The target is a bacterial DUF2958 domain-containing protein, with this sequence: MDEIAQTPMPLLTSNQREQLLANGRQPGRDHVPVVKFFNPVGIGTWLATELDADNDTCFGLADLGFPEIGSFSLEELASLSLPFGMHIERDILFTAVYPLSAYAEAAHEAGSITTAIRILSNAARLGARRGPDAFPPLAETRNPIGTHRANAPPSSASSA

We start from this 84-residue minibinder: MKMSLKEFLKRAKEYDFVPIKAENPEGETEYILIAFPKSGSKVPPFGLAINIEKYSSEEVEEIMAEFAEELEELFEEEEEELEQ

The predicted pose of the binder on its target:
């Protein structure tokens, strides 16, 4: 096979495509962003959480001057011609820990996805720096967030 | 005496704080307290993950105070980069 297919320049690795497609089969969930695209010479940042069965329609958070949740096309991103022969790029250093709604809310408050990513990275970094008990111990009680899931009492909603 | 809490609150006046709700990987609800500088000051925005449903308000204040020293380091690092 000597030629690259006529498809748009691939913005996804195989693993990212598989994850996005899997998420797209569960559209009612608040997925963690899988991939970030960006404009290297201007405005434009996209976080994708889902990909439809058409292998083109992503769902996520887009910022072309104002952050918005919505759908966008991979083919359209891949086809954009930017100055100096540049293209929309995938951020290979991007990782996310929080659901899309957290990024959307932070981006709405901050006015940009880029700032939201920085803020949420700070939150994750400071928490990871303190380890599994990122918050101060509550006199060593064993009902903190780290151990609650395994032995949760059958409480229907009482937080007290 | 919590001298670091007092110092944190002094810095906190430079910020607007907004809680956002998120589910951590273990499926538990967390609040991420995000801080935006007022008036476009040069201090960086930051976030702090706190599960406020598990802590009293007094405990949340203690958690904020313990992060104050780390936040000062973060501010110093960001200020040096911005001066470039």
């Amino acid at each position: 096979m000597d030629e690259i297919a006529q498809t748009p320049m691939p913005l996804l690795t195989s693993n990212q495509r598989e994850q996005l497609l899997a998420n797209g089969r569960q559209p009612g969930r608040d997925h963690v962003p899988v991939v970030k695209f960006f404009n290297p010479v201007g405005i434009g940042t996209w976080l994708a959480t889902e990909l439809d069965a058409d292998n083109d329609t992503c769902f996520g958070l887009a910022d072309l001057g104002f952050p918005e949740i919505g759908s966008f096309s991979l083919e359209e991103l891949a086809s954009l011609s930017l100055p100096f022969g540049m293209h929309i790029e995938r951020d290979i250093l991007f990782t996310a820990v929080y659901p899309l709604s957290a990024y959307a809310e932070a981006a709405h408050e901050a006015g940009s996805i880029t700032t939201a990513i920085r803020i949420l990275s700070n939150a994750a970094r400071l928490g990871a720096r303190r380890g599994p008990d990122a918050f101060p111990p509550l006199a060593e009680t064993r009902n903190p967030i780290g151990t609650h899931r395994a032995n949760a009492p059958p409480s229907s909603a009482s937080s007290a | 005496m919590k001298m670091s809490l007092k110092e944190f609150l002094k810095r906190a006046k430079e910020y607007d704080f907004v809680p956002i709700k998120a589910e951590n990987p273990e499926g538990e609800t967390e609040y991420i307290l995000i801080a935006f500088p007022k008036s476009g000051s040069k201090v960086p925005p930051f976030g702090l993950a706190i599960n406020i449903e598990k802590y009293s308000s007094e405990e949340v204040e203690e958690i904020m105070a313990e992060f104050a020293e780390e936040l000062e380091e973060l501010f110093e690092e960001e200020e040096e980069e911005l001066e470039q």

The site is mostly helical. The target's Tyr98, Ala106, Ile119 and Leu120 form a hydrophobic surface beneath the binder's strands, and its Ala123 makes a backbone hydrogen bond with the third strand. Nearby, the target's Arg118, Arg129 and Arg130 pair with glutamates on the binder's second helix.

Every structure and outcome here is a computational prediction, with no laboratory measurement behind it. Each mutant is built on, and compared with, the best design so far, which we call the baseline.

## Mutant 1: S57A

S57A is expected to help, and becomes the baseline. Neither serine nor alanine at this second-helix position keeps contact with the target, though the binder shifts. Alanine may favor the helix, but the contacts do not explain the gain.

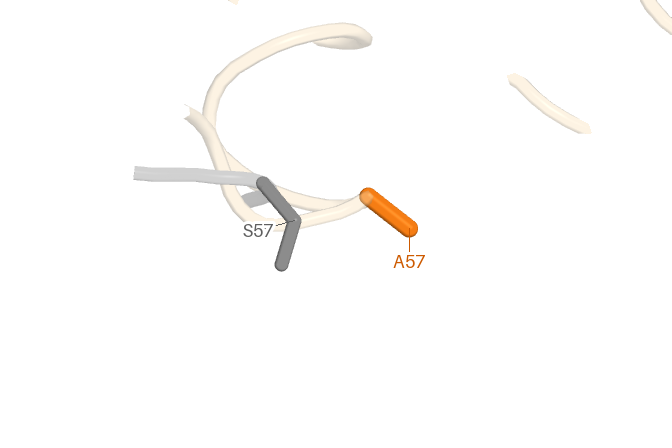
S57A, old side chain gray and new orange, with no target residue (blue in other close-ups) near enough to draw. In every panel, a dashed line is a polar contact in that particular model; the discussion ignores those that don't recur across predictions.

## Mutant 2: A22V+E70D

A22V+E70D is predicted to weaken binding sharply, and gives no reliable bound structure. In the baseline, binder Ala22 rests against target Pro99, while binder Glu70 forms salt bridges with target Arg125 and Arg129. Valine may crowd the proline, or the shorter aspartate may fall short of the arginines.

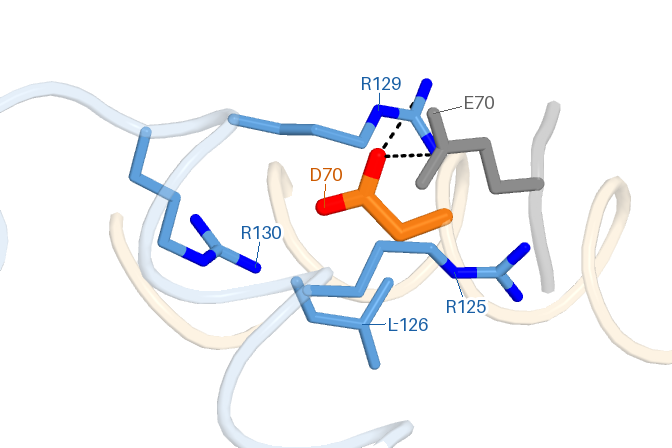
E70D with target Arg125, Leu126, Arg129 and Arg130.

## Mutant 3: I20V+L71E

I20V+L71E is a far poorer predicted binder, and cannot be placed with confidence. Binder Ile20, on the first strand, normally covers target Ala102, Glu105 and Ala106, and binder Leu71 grazes target Leu126. Either trimming the first side chain or charging the second could spoil hydrophobic packing.

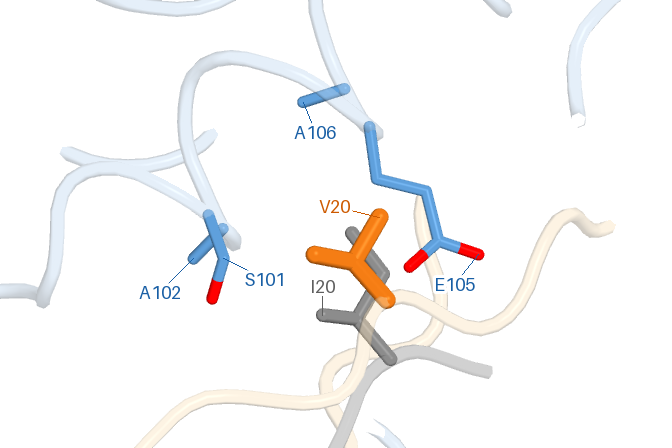
I20V overlaid on the baseline pose, with target Ala102, Glu105 and Ala106.

## Mutant 4: E30F+L48H

E30F+L48H is expected to hurt considerably. Both strand positions keep their target partners, Tyr98 and Leu126 respectively, but the binder moves and its Glu78 loses a salt bridge to target Arg118. Perhaps histidine is too polar beside leucine, or phenylalanine too bulky beside tyrosine.

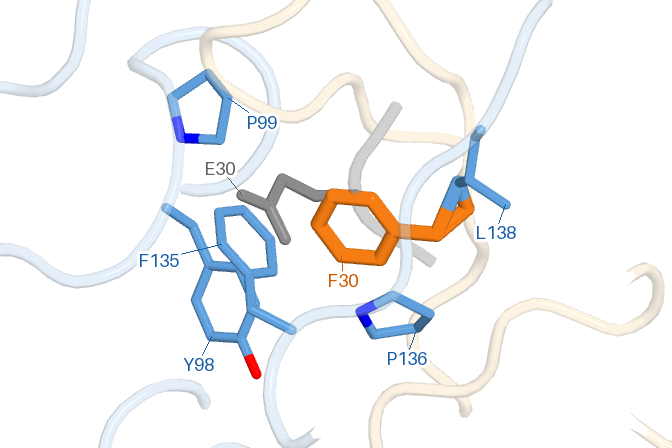
E30F with target Tyr98, Pro99 and Phe135.

## Mutant 5: E78L

E78L is inferior by the score. Glutamate on the binder's second helix pairs with target Arg118, whereas leucine only brushes it. The lost charge pair plausibly outweighs a new contact between binder Ala22 and target Tyr98.

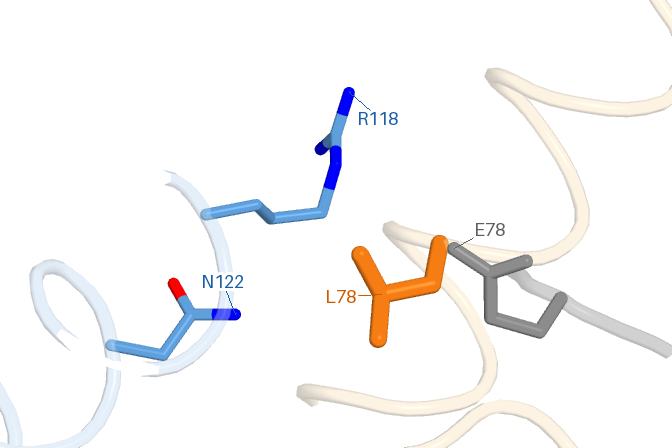
E78L with target Arg118 and Asn122.

## Mutant 6: G47A

G47A is expected to reduce affinity greatly, and no convincing complex emerges. In the baseline, Gly47 of the binder's third strand makes a backbone hydrogen bond to target Asn122. So close an approach may leave no room for even a methyl group.

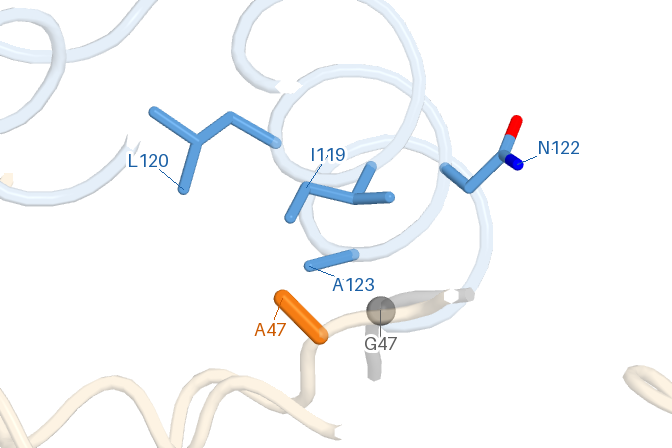
G47A with target Ile119, Leu120, Asn122 and Ala123.

## Mutant 7: P45W+I63L

With P45W+I63L, predicted binding is much weaker and the binder's placement uncertain. Binder Pro45 ordinarily nestles against target Arg118 and Ile119, and binder Ile63 against target Phe135. Tryptophan could overfill the proline's space or reshape its loop, but we cannot separate that from the altered branching of leucine.

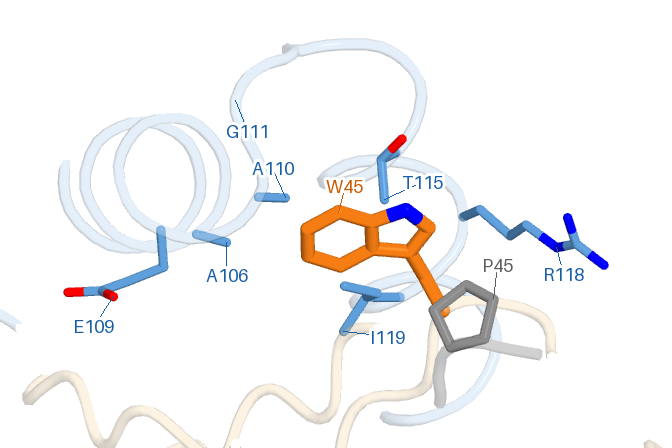
P45W overlaid on the baseline pose, with target Thr115, Arg118 and Ile119.

## Mutant 8: E26Q+K54V

By the score, E26Q+K54V is far inferior. Binder Glu26 skims target Arg29, and binder Lys54 lies against target Leu138; neither loop replacement holds a contact. The binder also shifts and loses its salt bridge to target Arg118, so some of the cost may arise away from the loops.

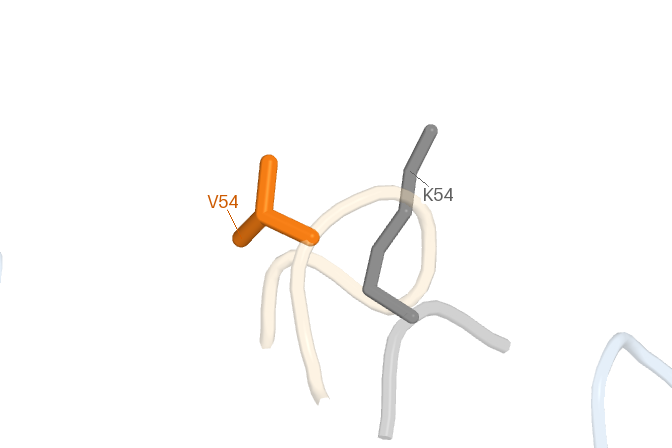
K54V, with no target residue close enough to show.

## Mutant 9: G47S+E70Q

G47S+E70Q is expected to hurt badly, leaving no dependable pose. Serine adds bulk where the binder's backbone meets target Asn122, and glutamine removes the charge facing target Arg125 and Arg129. The result echoes G47A, although either replacement could contribute.

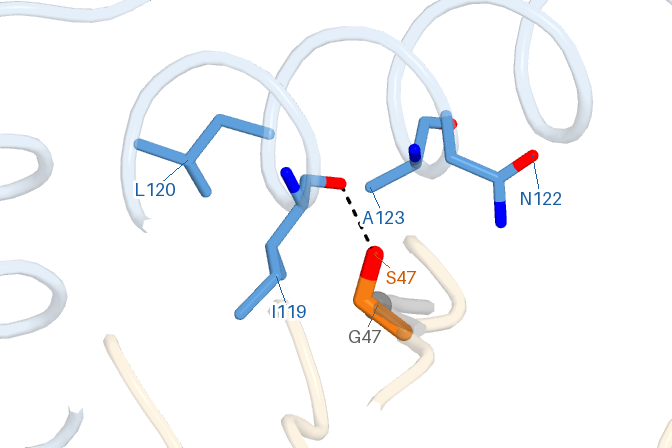
G47S with target Ile119, Leu120, Asn122 and Ala123.

## Mutant 10: M1N+E78L

M1N+E78L makes a poorer predicted binder. The binder's first residue has no lasting target contact in either form, and leucine again gives up the salt bridge to target Arg118. Binder Tyr55 also slips off target Phe135. Given mutant 5, E78L could account for the decline.

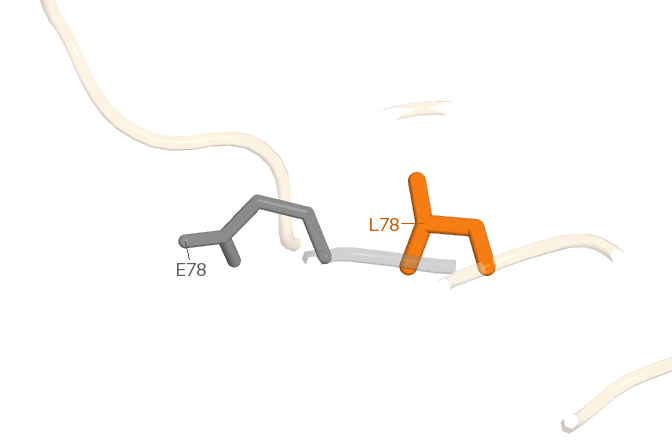
E78L, with no target residue within drawing distance.

## Mutant 11: I20S+E70A

I20S+E70A is predicted to weaken binding greatly, and yields no trustworthy complex. Small, polar serine probably cannot cover target Ala102 and Ala106 as isoleucine does, and alanine cannot form salt bridges with target Arg125 and Arg129. We cannot say which matters more.

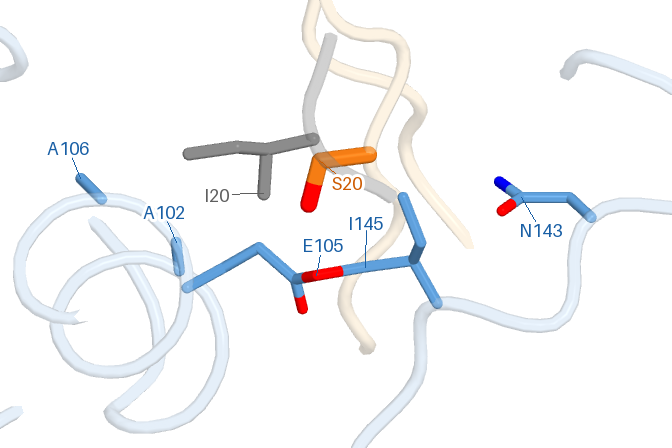
I20S with target Ala102, Glu105 and Ala106.

## Mutant 12: T29S+Y55F

We expect T29S+Y55F to reduce affinity. Serine loses a glancing contact with target Asn143. Binder Tyr55 lies against target Phe135 and hydrogen-bonds to its backbone, whereas phenylalanine settles against target Arg130 and Ala134. The missing hydroxyl is a plausible cause, though it is not tested alone.

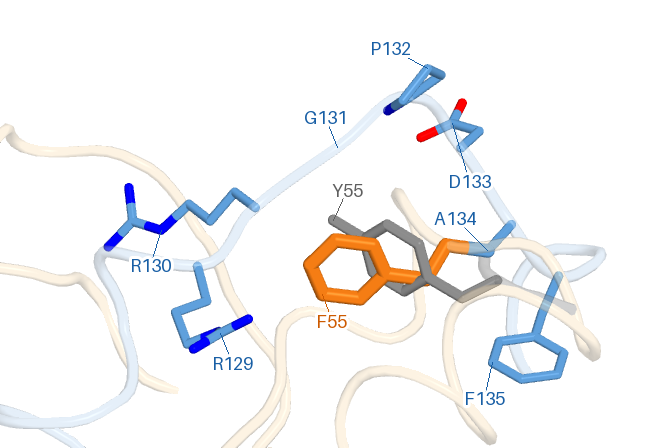
Y55F with target Arg130, Ala134 and Phe135.

## Mutant 13: E66I

E66I is expected to hurt. The binder's second helix trades a salt bridge with target Arg130 for a faint touch, and as the pose moves, the bridge to target Arg118 goes too. This suggests that a negative charge here helps position the helix.

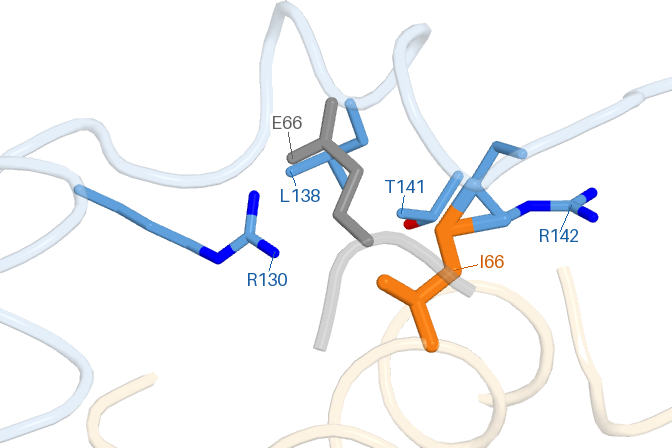
E66I with target Arg130, Leu138, Thr141 and Arg142.

## Mutant 14: F46N+E78L

F46N+E78L is predicted to strengthen binding substantially, and both replacements join S57A in the baseline. Binder Phe46, on the third strand, only grazes target Ile119 and Asn122. Asparagine does likewise and also brushes target Leu126, while binder Leu78 forfeits the salt bridge to target Arg118.

The binder resettles, with its Ala22, Ile32 and Pro44 gaining contact with target Tyr98, Ala123 and Arg118, respectively. Meanwhile its Ile20 leaves target Ala102, and its Phe67 loosens from target Leu126 and Arg130. Since E78L alone is expected to hurt, F46N makes the difference, at least alongside leucine. The smaller side chain may let the strands seat better.

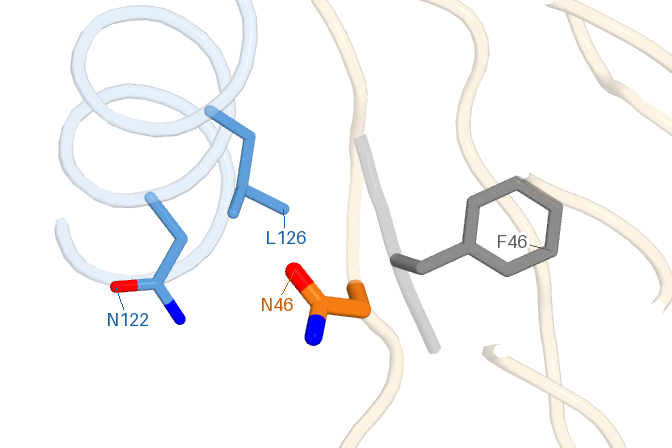
F46N with target Asn122 and Leu126.

## Mutant 15: P25F+E30S

Against this new baseline, P25F+E30S is far inferior by the score. Binder Pro25 sits on target Val97, which phenylalanine hardly engages, and serine loses binder Glu30's hydrogen bond to target Tyr98. The binder's Pro44 and Pro45 also lose interactions with target Arg118, suggesting that the disturbance spreads across the interface.

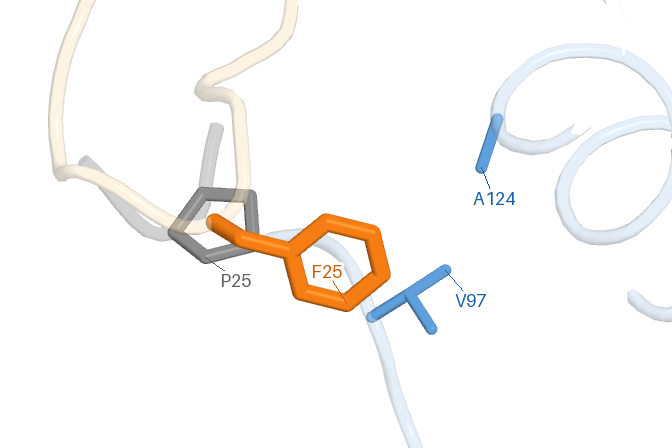
P25F with target Val97 and Ala124.

## Mutant 16: I34V+E59I

I34V+E59I is expected to reduce affinity steeply, with no reliable placement. In the baseline, binder Ile34 reaches from the second strand to target Ala106 and Ile119, while binder Glu59 has no persistent target partner. Valine may leave a cavity, though isoleucine could also disturb the binder's second helix.

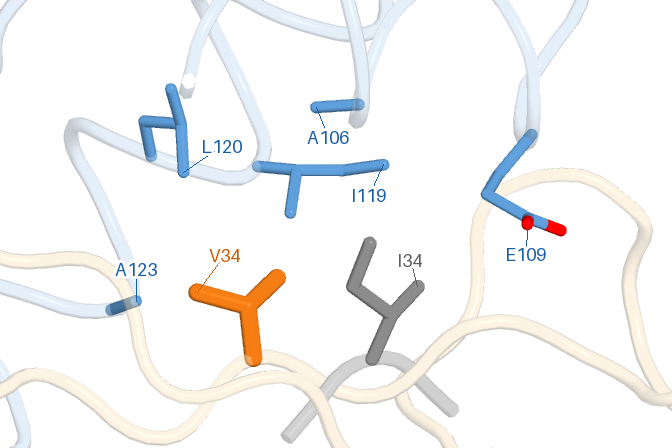
I34V overlaid on the baseline pose, with target Ala106, Ile119 and Leu120.

## Mutant 17: F36R+I63K

F36R+I63K is a much poorer predicted binder. Arginine exchanges phenylalanine's packing against target Glu109 and Ala110 for a salt bridge with that glutamate. Lysine replaces a light touch on target Arg130 with hydrogen bonds to the target backbone at Gly127 and Arg129. Binder Ile32, Pro44 and Leu48 each lose some packing, and the new polar contacts apparently fail to compensate.

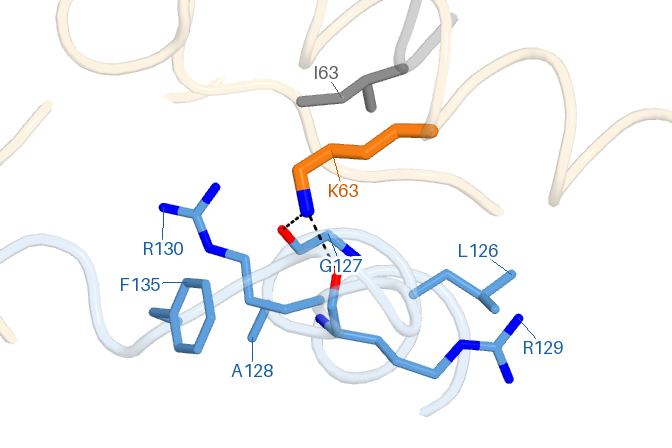
I63K with target Gly127, Arg129 and Arg130.

## Mutant 18: A22S+F67M

A22S+F67M is predicted to weaken binding. Binder Ala22 rests on target Tyr98, whereas serine only skims that residue and its neighbors. Methionine loses binder Phe67's slight contacts with target Leu126 and Arg130. Looser hydrophobic packing at either position could be responsible.

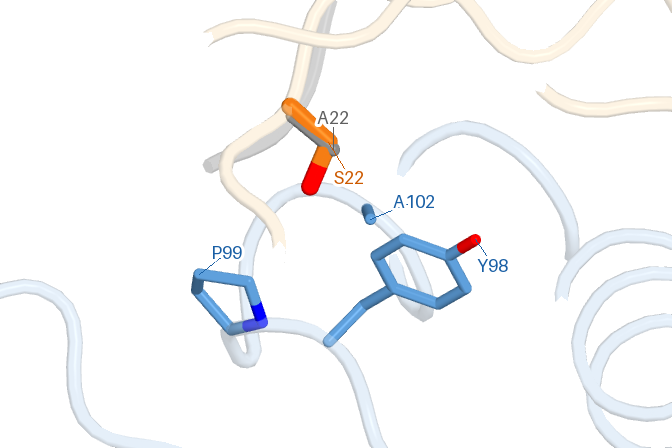
A22S with target Tyr98, Pro99 and Ala102.

## What this target wants

The best design overall is mutant 14, carrying S57A+F46N+E78L. It is a far better predicted binder than the start, with a confidently modelled interface.

Its sequence is: MKMSLKEFLKRAKEYDFVPIKAENPEGETEYILIAFPKSGSKVPPNGLAINIEKYSAEEVEEIMAEFAEELEELFEELEEELEQ

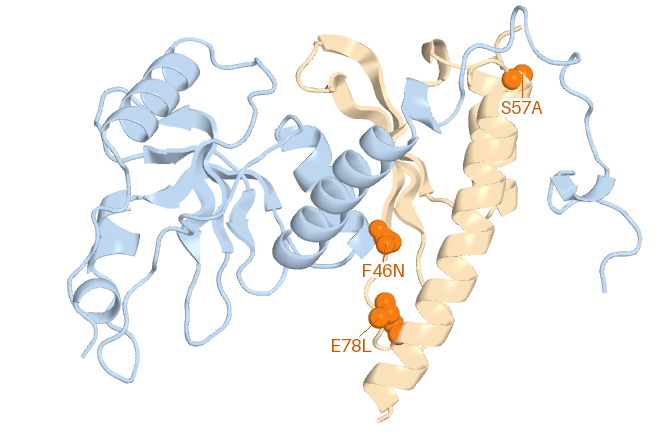
The final complex, target pale blue and binder pale orange, with side chains that differ from the start as orange spheres.

The predictions favor a closely fitted hydrophobic face. Binder Ile20, Ile32, Ile34 and Phe36 cover the target's helices around Ala106, Ala110, Ile119 and Leu120, and binder Leu48 meets target Leu126. At the edges, binder Ala22 and Pro25 lie against target Tyr98 and Val97, and binder Pro44 and Pro45 engage target Arg118.

On the binder's third strand, they favor glycine at 47 and, together with Leu78, asparagine at 46. In that arrangement, binder Ala49 makes the backbone hydrogen bond with target Ala123. Alanine is also preferred at binder position 57, away from the interface.

The favored polar groups have definite partners: binder Glu30 bonds to target Tyr98, binder Glu66 and Glu70 pair with target Arg130, and binder Tyr55 bonds to that arginine's backbone.

Finally, the predictions argue against adding a side chain at binder position 47, removing the charge at 66, or making E78L alone. Less certainly, because the evidence comes from paired replacements, they discourage shrinking the strand isoleucines, swapping interface prolines for aromatics, and trading hydrophobic packing for new charges.